Tuning a minibinder against the bacterial kinase Pkn1

The target is the bacterial serine/threonine-protein kinase Pkn1, or possibly just one domain of it: MIRNTRSVLTDLIDVRGAEFTAGTNNFYPEEGPPRATHVDDFQLEQHPVTKAQFAAFVEETGYVTTAEQQPDPAEYPGVDPALLVAGSLVFTPTVGPVDLRDWSQWWRFQPGANWRDTRDEDHPVVHVSFKDAQAYAEWAGRRLPTEDELEYAMRAGRTATVYAWGDEYAPNQQLQANTYQGHFPYDNKGAKGATGIWHGTSPVGDFGTNPWGFADLIGNTWEWTTTLYGTGPQREQFQAAATCCAPEAEWQAARRQATSVGERYPRRVVKGGSHLCAPEYCHRYRPQARQGQTEDSSTSHIGFRCAV

The starting design is a minibinder of 71 residues: MLIEEIQLKDFEKEYLKVVEELIEKYGLKVLFIDKNATPDVGPVADLKKDGIFYFIAVYDNKLELYRSLIK

Here is the predicted structure of the unmutated complex.
């Protein structure tokens, strides 16, 4: 009898830690101020967790993702129960130009959308919340990385360059990352990789690897980190609260501070940008770029990778 | 928000000069200019004025100057 085994976990690359400067004042305000920080030695998965890998986890454990569960009505008082359905946010291009201040023009909540809608087996799994990513990592005997760990790995030993790979967006006219090619959100020419032209996610590694061997740290999908989203002085406060020596009360206070008014869950930092990052909309295909995302949310452009 | 667009005949020969002209015209501070930008699509320059981010991108040999709507 031939029995298919579960997907092999992503290979880990050893990263020698160091001090480095995270952040910048040159672009979006939430990326600054620059700060000296330290990353210990760690291991990081070579590429994002794929649909095939996530499927193996689900098959073995019976795990049910956030997007597959009906939202609890007790958490949403005043909302029509008929609107509390399982689903996820899906990017939907517009017919023509729209006001880019109104993200609801191209993001739609799609009932029934979930991780099985990931384009193909070797694409980064999407429609996964922070909680889903954490559950996968625990099952794998791994963890999610911090913001500083991802930013450090994105640089791969470089300093003072605009992009992770240098100061040219497309050196030798070759895209180094799956980012949006065209006028956002209505004209998508597709990002040319090694095996195709991609109008959404791409197979992991299709845009090559950085000097340390990592694929897709920039572009393709944003990636979850454990770091609570804060700005300015909050960043150091939240980092200190996350240490193993910090009192639990400090961590719980940090989680409350990372939770916006009207939201039930704190925001975590996502890193790296995605295939939807275009200059006029999401100028976030740089190592210092970051965004806050609530722990219970999922979209068609956010995935993850694990660390040890 | 799109501020100005300029179609180029010979992108590789012309774009850096046009970028400098746009910078002067609008009084922008240079954060970064891509010295080897491609003519088909992508970012060309990152700029700033009065705390507001601006940038120049190219689309089919056309330079487009934007003022960021999202800081």
């Amino acid at each position: 009898m031939i029995r298919n085994t579960r997907s092999v976990l992503t290979d880990l690359i050893d990263v020698r830690g160091a001090e480095f400067t995270a952040g910048t004042n040159n672009f979006y305000p939430e990326e600054g101020p620059p700060r000296a920080t330290h990353v210990d030695d760690f291991q990081l998965e070579q590429h994002p967790v794929t649909k095939a890998q996530f499927a193996a986890f689900v098959e073995e454990t019976g795990y049910v993702t956030t997007a597959e569960q009906q939202p609890d009505p007790a958490e949403y008082p005043g909302v029509d129960p008929a609107l509390l359905v399982a689903g996820s946010l899906v990017f939907t291009p517009t017919v023509g130009p729209v006001d880019l201040r109104d993200w609801s023009q191209w993001w739609r909540f799609q009932p029934g959308a979930n991780w099985r809608d990931t384009r193909d087996e070797d694409h980064p799994v999407v429609h996964v919340s922070f909680k889903d990513a954490q559950a996968y990592a625990e099952w794998a005997g791994r963890r999610l990385p911090t913001e500083d760990e991802l930013e450090y790995a994105m640089r791969a030993g470089r300093t003072a360059t605009v992009y992770a790979w240098g100061d040219e967006y497309a050196p030798n006219q070759q895209l180094q990352a799956n980012t949006y090619q065209g006028h956002f959100p209505y004209d998508n020419k597709g990002a040319k990789g090694a095996t195709g032209i991609w109008h959404g996610t791409s197979p992991v590694g299709d845009f090559g690897t950085n000097p340390w061997g990592f694929a897709d740290l920039i572009g393709n999908t944003w990636e979850w980190t454990t770091t609570l989203y804060g700005t300015g002085p909050q960043r150091e406060q939240f980092q200190a609260a996350a240490t193993c020596c910090a009192p639990e009360a400090e961590w719980q206070a940090a989680r409350r501070q990372a939770t916006s008014v009207g939201e039930r869950y704190p925001r975590r930092v996502v890193k790296g940008g995605s295939h939807l990052c275009a200059p006029e909309y999401c100028h976030r295909y740089r190592p210092q770029a970051r965004q806050g995302q609530t722990e219970d949310s999922s979209t068609s452009h956010i995935g993850f990778r694990c660390a040890v | 928000m799109l501020i100005e667009e300029i179609q180029l005949k010979d992108f590789e020969k012309e774009y850096l000069k046009v970028v400098e002209e746009l910078i002067e015209k609008y009084g922008l501070k240079v954060l970064f200019i891509d010295k080897n930008a491609t003519p088909d699509v992508g970012p060309v320059a990152d700029l700033k004025k009065d705390g507001i981010f601006y940038f120049i991108a190219v689309y089919d040999n056309k330079l487009e100057l934007y003022r960021s709507l999202i800081k």

The site on the target is mostly loops. It offers aromatic side chains such as Phe27, Tyr169 and Tyr285, a proline at 279, the histidines His183 and His283, and charges including Glu168, Lys189 and Glu280. Every structure and binding effect described here is computed, not measured. Each mutant is made from the best design so far, the incumbent, and compared with it.

Would you expect tyrosine in place of the binder's Pro43, which nestles against the target's Tyr169, Pro279 and Tyr285, to destabilise the complex? Yes, it is predicted to be far less stable, and the starting design stays. No reliable bound structure emerges, perhaps because a spot that fits a compact proline has no room for tyrosine.

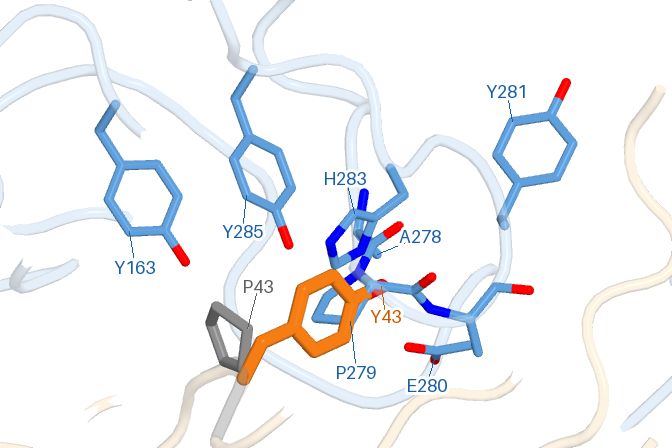
Tyrosine in place of Pro43, overlaid on the earlier pose near target Tyr169, Pro279 and Tyr285, with the old side chain gray, the new one orange and target residues blue. In every panel, a dashed line is a polar contact in that particular model; only those that persist from model to model count as bonds in the text.

The binder's Phe32 touches target Val162, Tyr163 and Asp167, while its Asn36 and Tyr59 hydrogen-bond to target Glu168 and Asp187, respectively. With methionine in place of Phe32, tyrosine in place of Asn36 and isoleucine in place of Tyr59, is the complex more or less stable? Much less stable, by prediction. The mutant cannot be placed with confidence, and no single replacement can be blamed.

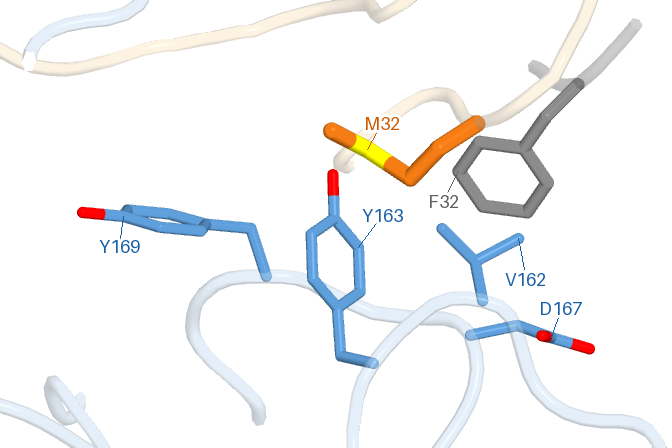
Methionine in place of Phe32, near target Val162, Tyr163 and Asp167.

Say we put methionine in place of Asp46, alanine in place of Leu47 and tyrosine in place of Ile52. Only Asp46 steadily touches the target, leaning on Phe27 and hydrogen-bonding to His283. Gain, loss or no real change in binding? A predicted gain, and this mutant becomes the incumbent. Met46 lies against target Phe27, Tyr28 and His283, and the binder's Phe32 now reaches Phe27 and His283 too. A greasy side chain plausibly suits these rings better than a charged one, though Ala47 and Tyr52 may contribute without steady contacts.

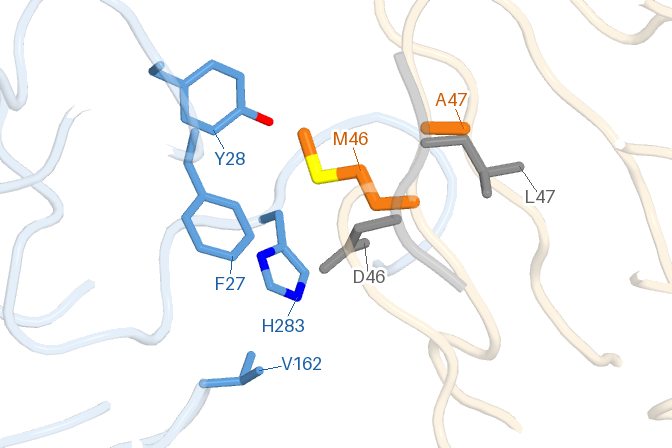
Methionine in place of Asp46 and alanine in place of Leu47, with target Phe27, Tyr28 and His283.

The binder's Ala57 touches target Pro279, its Glu64 hydrogen-bonds to target His183, and its Ile70 rests on target Arg101. Can you order leucine in place of Ala57, histidine in place of Glu64 and tryptophan in place of Ile70 without losing binding? No, predicted binding drops sharply. All three keep their partners and Leu57 adds target Glu280, but the hydrogen bond to His183 disappears. That loss, the extra bulk or both may be responsible.

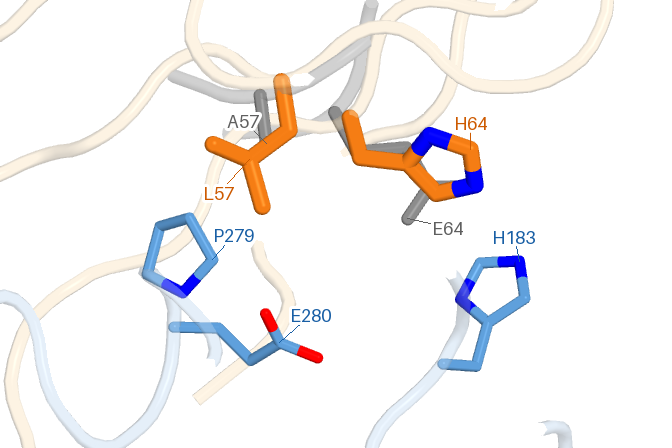
Leucine in place of Ala57 and histidine in place of Glu64, near target His183, Pro279 and Glu280.

In the incumbent, Tyr59 lies against target Gly182 and His183 and hydrogen-bonds to target Glu280. How does isoleucine in place of Tyr59 compare in affinity? It is predicted to fall short. Ile59 still touches Gly182 and His183, so the cost probably comes from losing the flat ring or the hydroxyl that reaches Glu280.

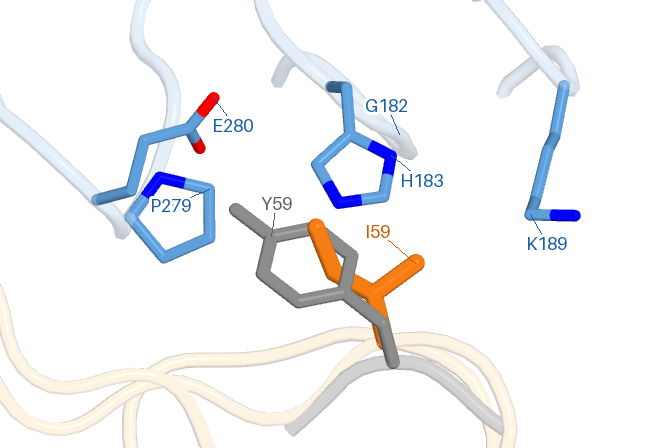
Isoleucine in place of Tyr59, near target Gly182, His183 and Glu280.

Would you expect glutamine in place of Lys71, the binder's end residue with no lasting target contact, to destabilise the complex? No, the modelled complex is more stable, and Gln71 is carried forward. It only grazes target Arg284, while the binder's Leu31 gains target Phe27, its Ile70 gains target Pro29, and its Leu69 leaves target Leu100 and Arg101. Removing a positive charge near an arginine may be what helps.

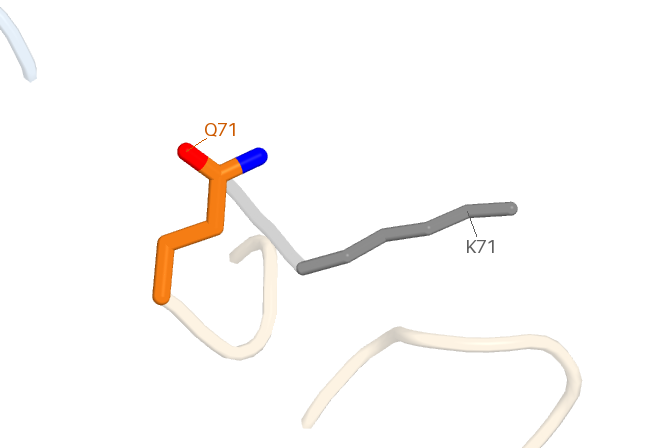
Glutamine in place of Lys71, with the old binder overlaid on the new pose and no target residue near enough to draw.

If arginine goes in place of the binder's Tyr59, again the neighbour of target Gly182, His183 and Glu280, is the complex more or less stable? Far less stable, the prediction says. Yet Arg59 keeps the packing, hydrogen-bonds to the backbone of Gly182 and forms a salt bridge with Glu280. These attractive contacts do not explain the result; the cost of pinning down a flexible, charged chain is one possibility.

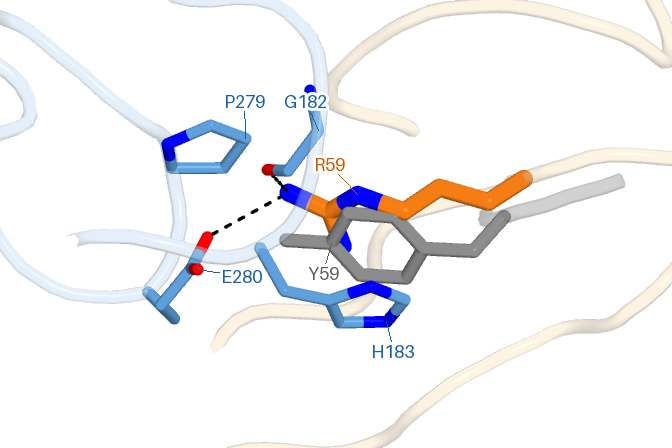
Arginine in place of Tyr59, near target Gly182, His183 and Glu280.

Say we put lysine in place of that same Tyr59. Gain, loss or no real change? A large predicted loss. Lys59 touches target Gly182 but loses His183 and Glu280, and it sits close to the like charge of target Lys189. Taken with isoleucine and arginine, this suggests that the position prefers a neutral ring and tolerates positive charge especially poorly.

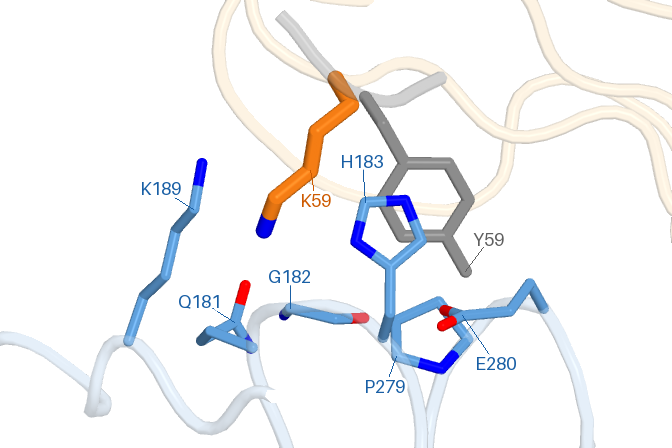
Lysine in place of Tyr59, near target Gly182, His183, Lys189 and Glu280.

Can you order asparagine in place of the binder's Val41, which touches target Gln181 and Lys189, without worrying about binding? Yes, binding is expected to hold steady, though the incumbent keeps its valine. Asn41 hydrogen-bonds to target Gln181 and the backbone of Gly182 but no longer touches Lys189. The new bonds may merely repay the lost packing and the cost of shedding water.

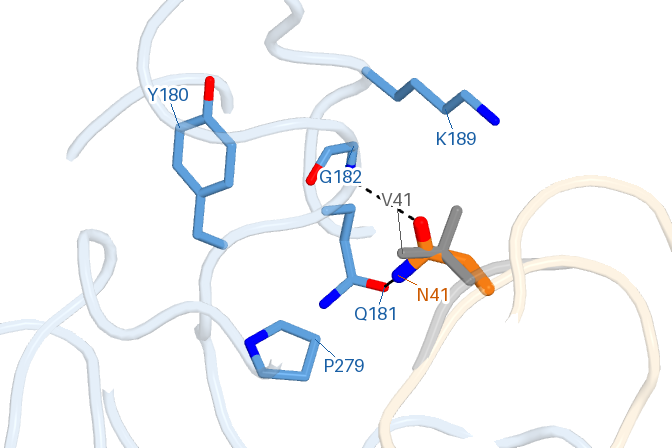
Asparagine in place of Val41, near target Gln181, Gly182 and Lys189.

The binder's Met46 covers target Phe27 and His283, its Tyr54 has no steady partner, and its Tyr59 bonds to target Glu280. How does a mutant with aspartate in place of Met46, tryptophan in place of Tyr54 and isoleucine in place of Tyr59 compare with the incumbent? Its predicted affinity falls far short, with no dependable docked arrangement. Ile59 is already unfavourable alone, and returning a charge to the aromatic patch may compound that.

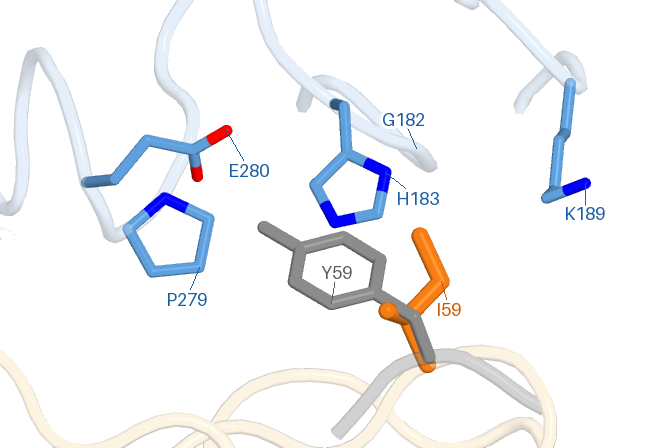
Isoleucine in place of Tyr59, with target Gly182, His183, Pro279 and Glu280.

The binder's Phe55 and Tyr59 both meet target Glu280, and its Glu64 bonds to target His183. Would you expect glutamine in place of Phe55, glutamate in place of Tyr59 and histidine in place of Glu64 to destabilise the complex? Yes, severely, according to the prediction. The structure is too uncertain to read contacts from, but losing two rings and bringing a negative charge toward Glu280 are plausible causes.

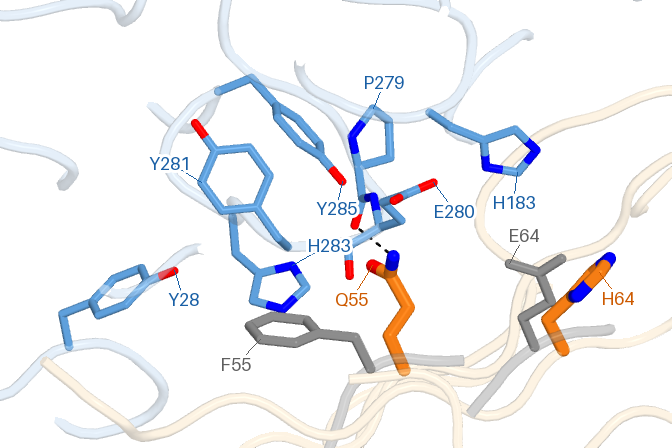
Glutamine in place of Phe55 and histidine in place of Glu64, near target His183, Glu280 and Tyr281.

The binder's Leu31 touches target Phe27, its Asp34 hydrogen-bonds to the backbone of target Tyr169, and its Val41 meets target Gln181 and Lys189. With isoleucine in place of Leu31, asparagine in place of Asp34 and leucine in place of Val41, is the complex more or less stable? It is computed to be far less stable. Ile31 keeps Phe27 and Leu41 trades Lys189 for target Gly182, while Asn34 loses the backbone bond and only brushes the target. That bond is a reasonable suspect, though it is not tested alone.

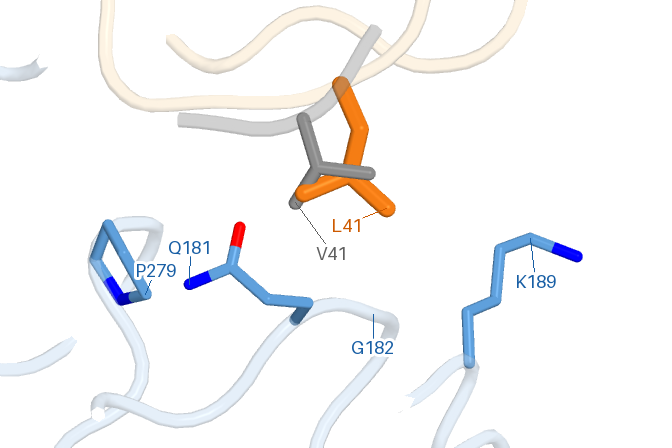
Leucine in place of Val41, near target Gln181, Gly182 and Lys189.

Say we engineer leucine in place of Met46, which sits on target Phe27 and His283, and methionines in place of Phe55 and Tyr66, which both touch target Glu280. Gain, loss or no real change? A heavy loss in predicted binding. All three keep their partners and Met55 adds target Pro279 and His283, but the binder's Pro43 loses target Tyr285 and its Ala57 loses Pro279. Flexible chains may seat the binder less well than the rings they replace.

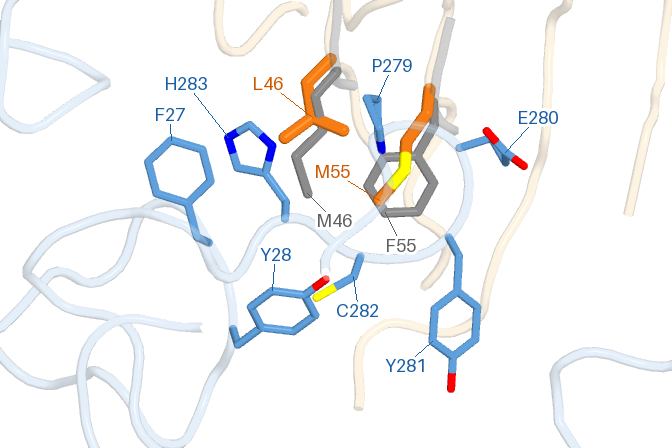
Methionine in place of Phe55 and leucine in place of Met46, near target Phe27, Pro279, Glu280 and His283.

Can you order lysine in place of Glu20, which sits in the binder's helix with no steady target contact, without losing binding? Yes, binding is predicted to improve, and Lys20 joins the incumbent. It makes no steady contact either, so the interface offers no explanation. Longer-range electrostatics or an effect on the binder's own fold could be at work.

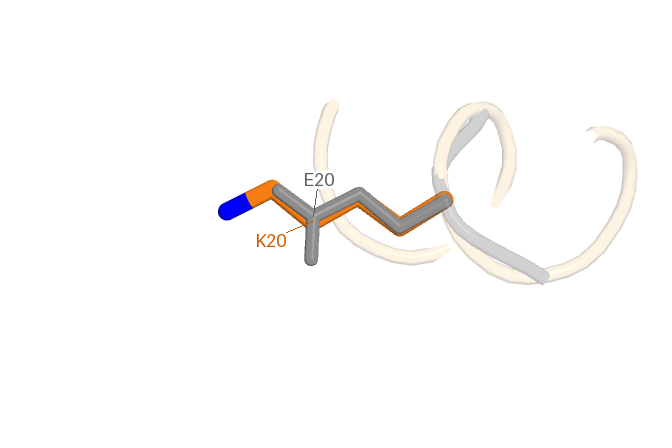
Lysine in place of Glu20, with no target residue near enough to draw.

The binder's Phe32 touches target Phe27, Val162 and His283, its Gly42 skims target Tyr169 and Pro279, and its Pro43 rests on those two and Tyr285. How does a mutant with methionine in place of Phe32 and glutamates in place of Gly42 and Pro43 compare? It falls far below the incumbent in predicted affinity and finds no convincing bound position. Two acidic side chains probably fit badly where small, neutral residues meet target rings, though Met32 may also cost something.

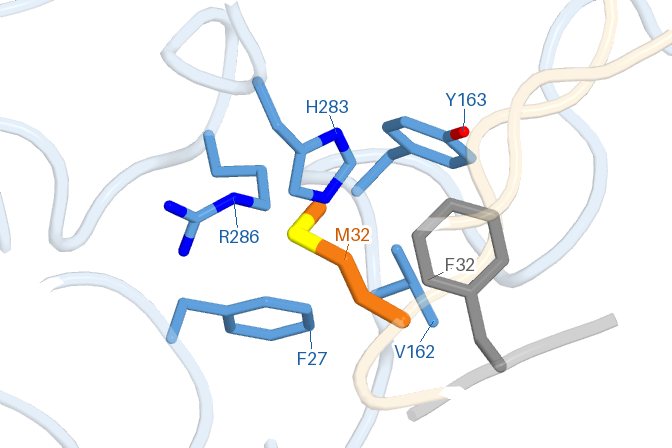
Methionine in place of Phe32, overlaid on the earlier pose near target Phe27, Val162 and His283.

The binder's Leu31 and Met46 share target Phe27, and its Pro43 still lies against target Tyr169, Pro279 and Tyr285. Would you expect lysine in place of Leu31, methionine in place of Pro43 and valine in place of Met46 to destabilise the complex? Yes, the predicted destabilisation is large, leaving no trustworthy structure. Every mutant lacking Pro43 ends this way, although disturbed packing around Phe27 could matter too.

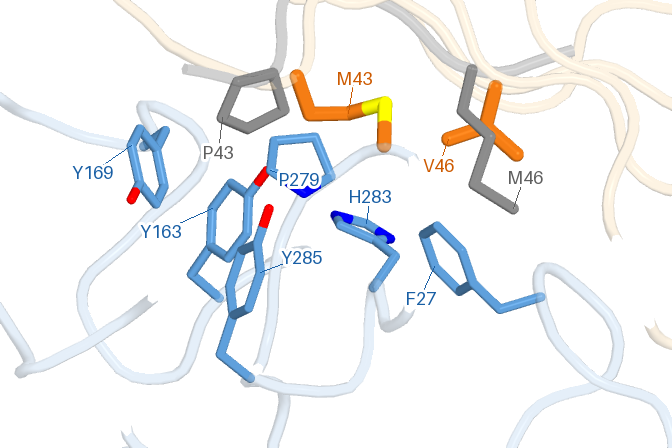
Methionine in place of Pro43 and valine in place of Met46, near target Phe27, Tyr169, Pro279 and His283.

If methionine goes in place of the binder's Glu64, which touches and hydrogen-bonds to target His183, is the complex more or less stable? Much less stable, as modelled. Met64 still touches His183 but loses the bond, and the binder's Val41 slips off target Lys189. Histidine at 64 loses the same bond, which suggests that packing alone is not enough here.

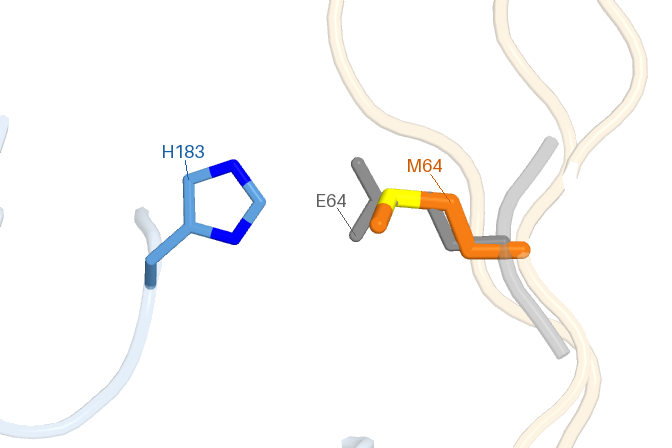
Methionine in place of Glu64, beside target His183.

The best design overall carries Lys20, Met46, Ala47, Tyr52 and Gln71. It has a confidently modelled interface and is predicted to bind far better than the start: MLIEEIQLKDFEKEYLKVVKELIEKYGLKVLFIDKNATPDVGPVAMAKKDGYFYFIAVYDNKLELYRSLIQ

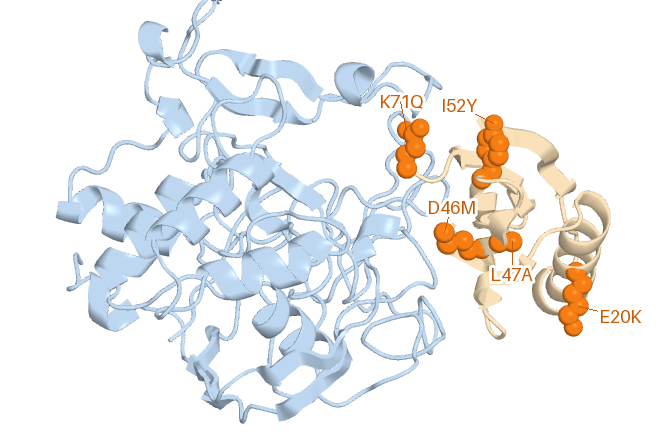
The final complex, with the target pale blue, the binder pale orange and side chains that differ from the start as orange spheres.

The predictions favour a binder whose strands combine close packing with a few well-placed hydrogen bonds. Single replacements make the clearest case for three binder positions: a compact proline at 43 against target Tyr169, Pro279 and Tyr285, a tyrosine at 59 spanning target Gly182, His183 and Glu280, and a glutamate at 64 bonded to target His183. Binder position 41 accepts either valine or asparagine.

Grouped replacements point, less firmly, to hydrophobic binder residues at 31, 32 and 46 around target Phe27, aromatic rings at 55 and 66 beside target Glu280, and an aspartate at 34 for the backbone of target Tyr169. Outside the main interface, the predictions favour glutamine at 71 and lysine at 20. They argue against bulk at 43, charge at 59 and giving up the hydrogen bond at 64, even when a new side chain appears to make plenty of contact.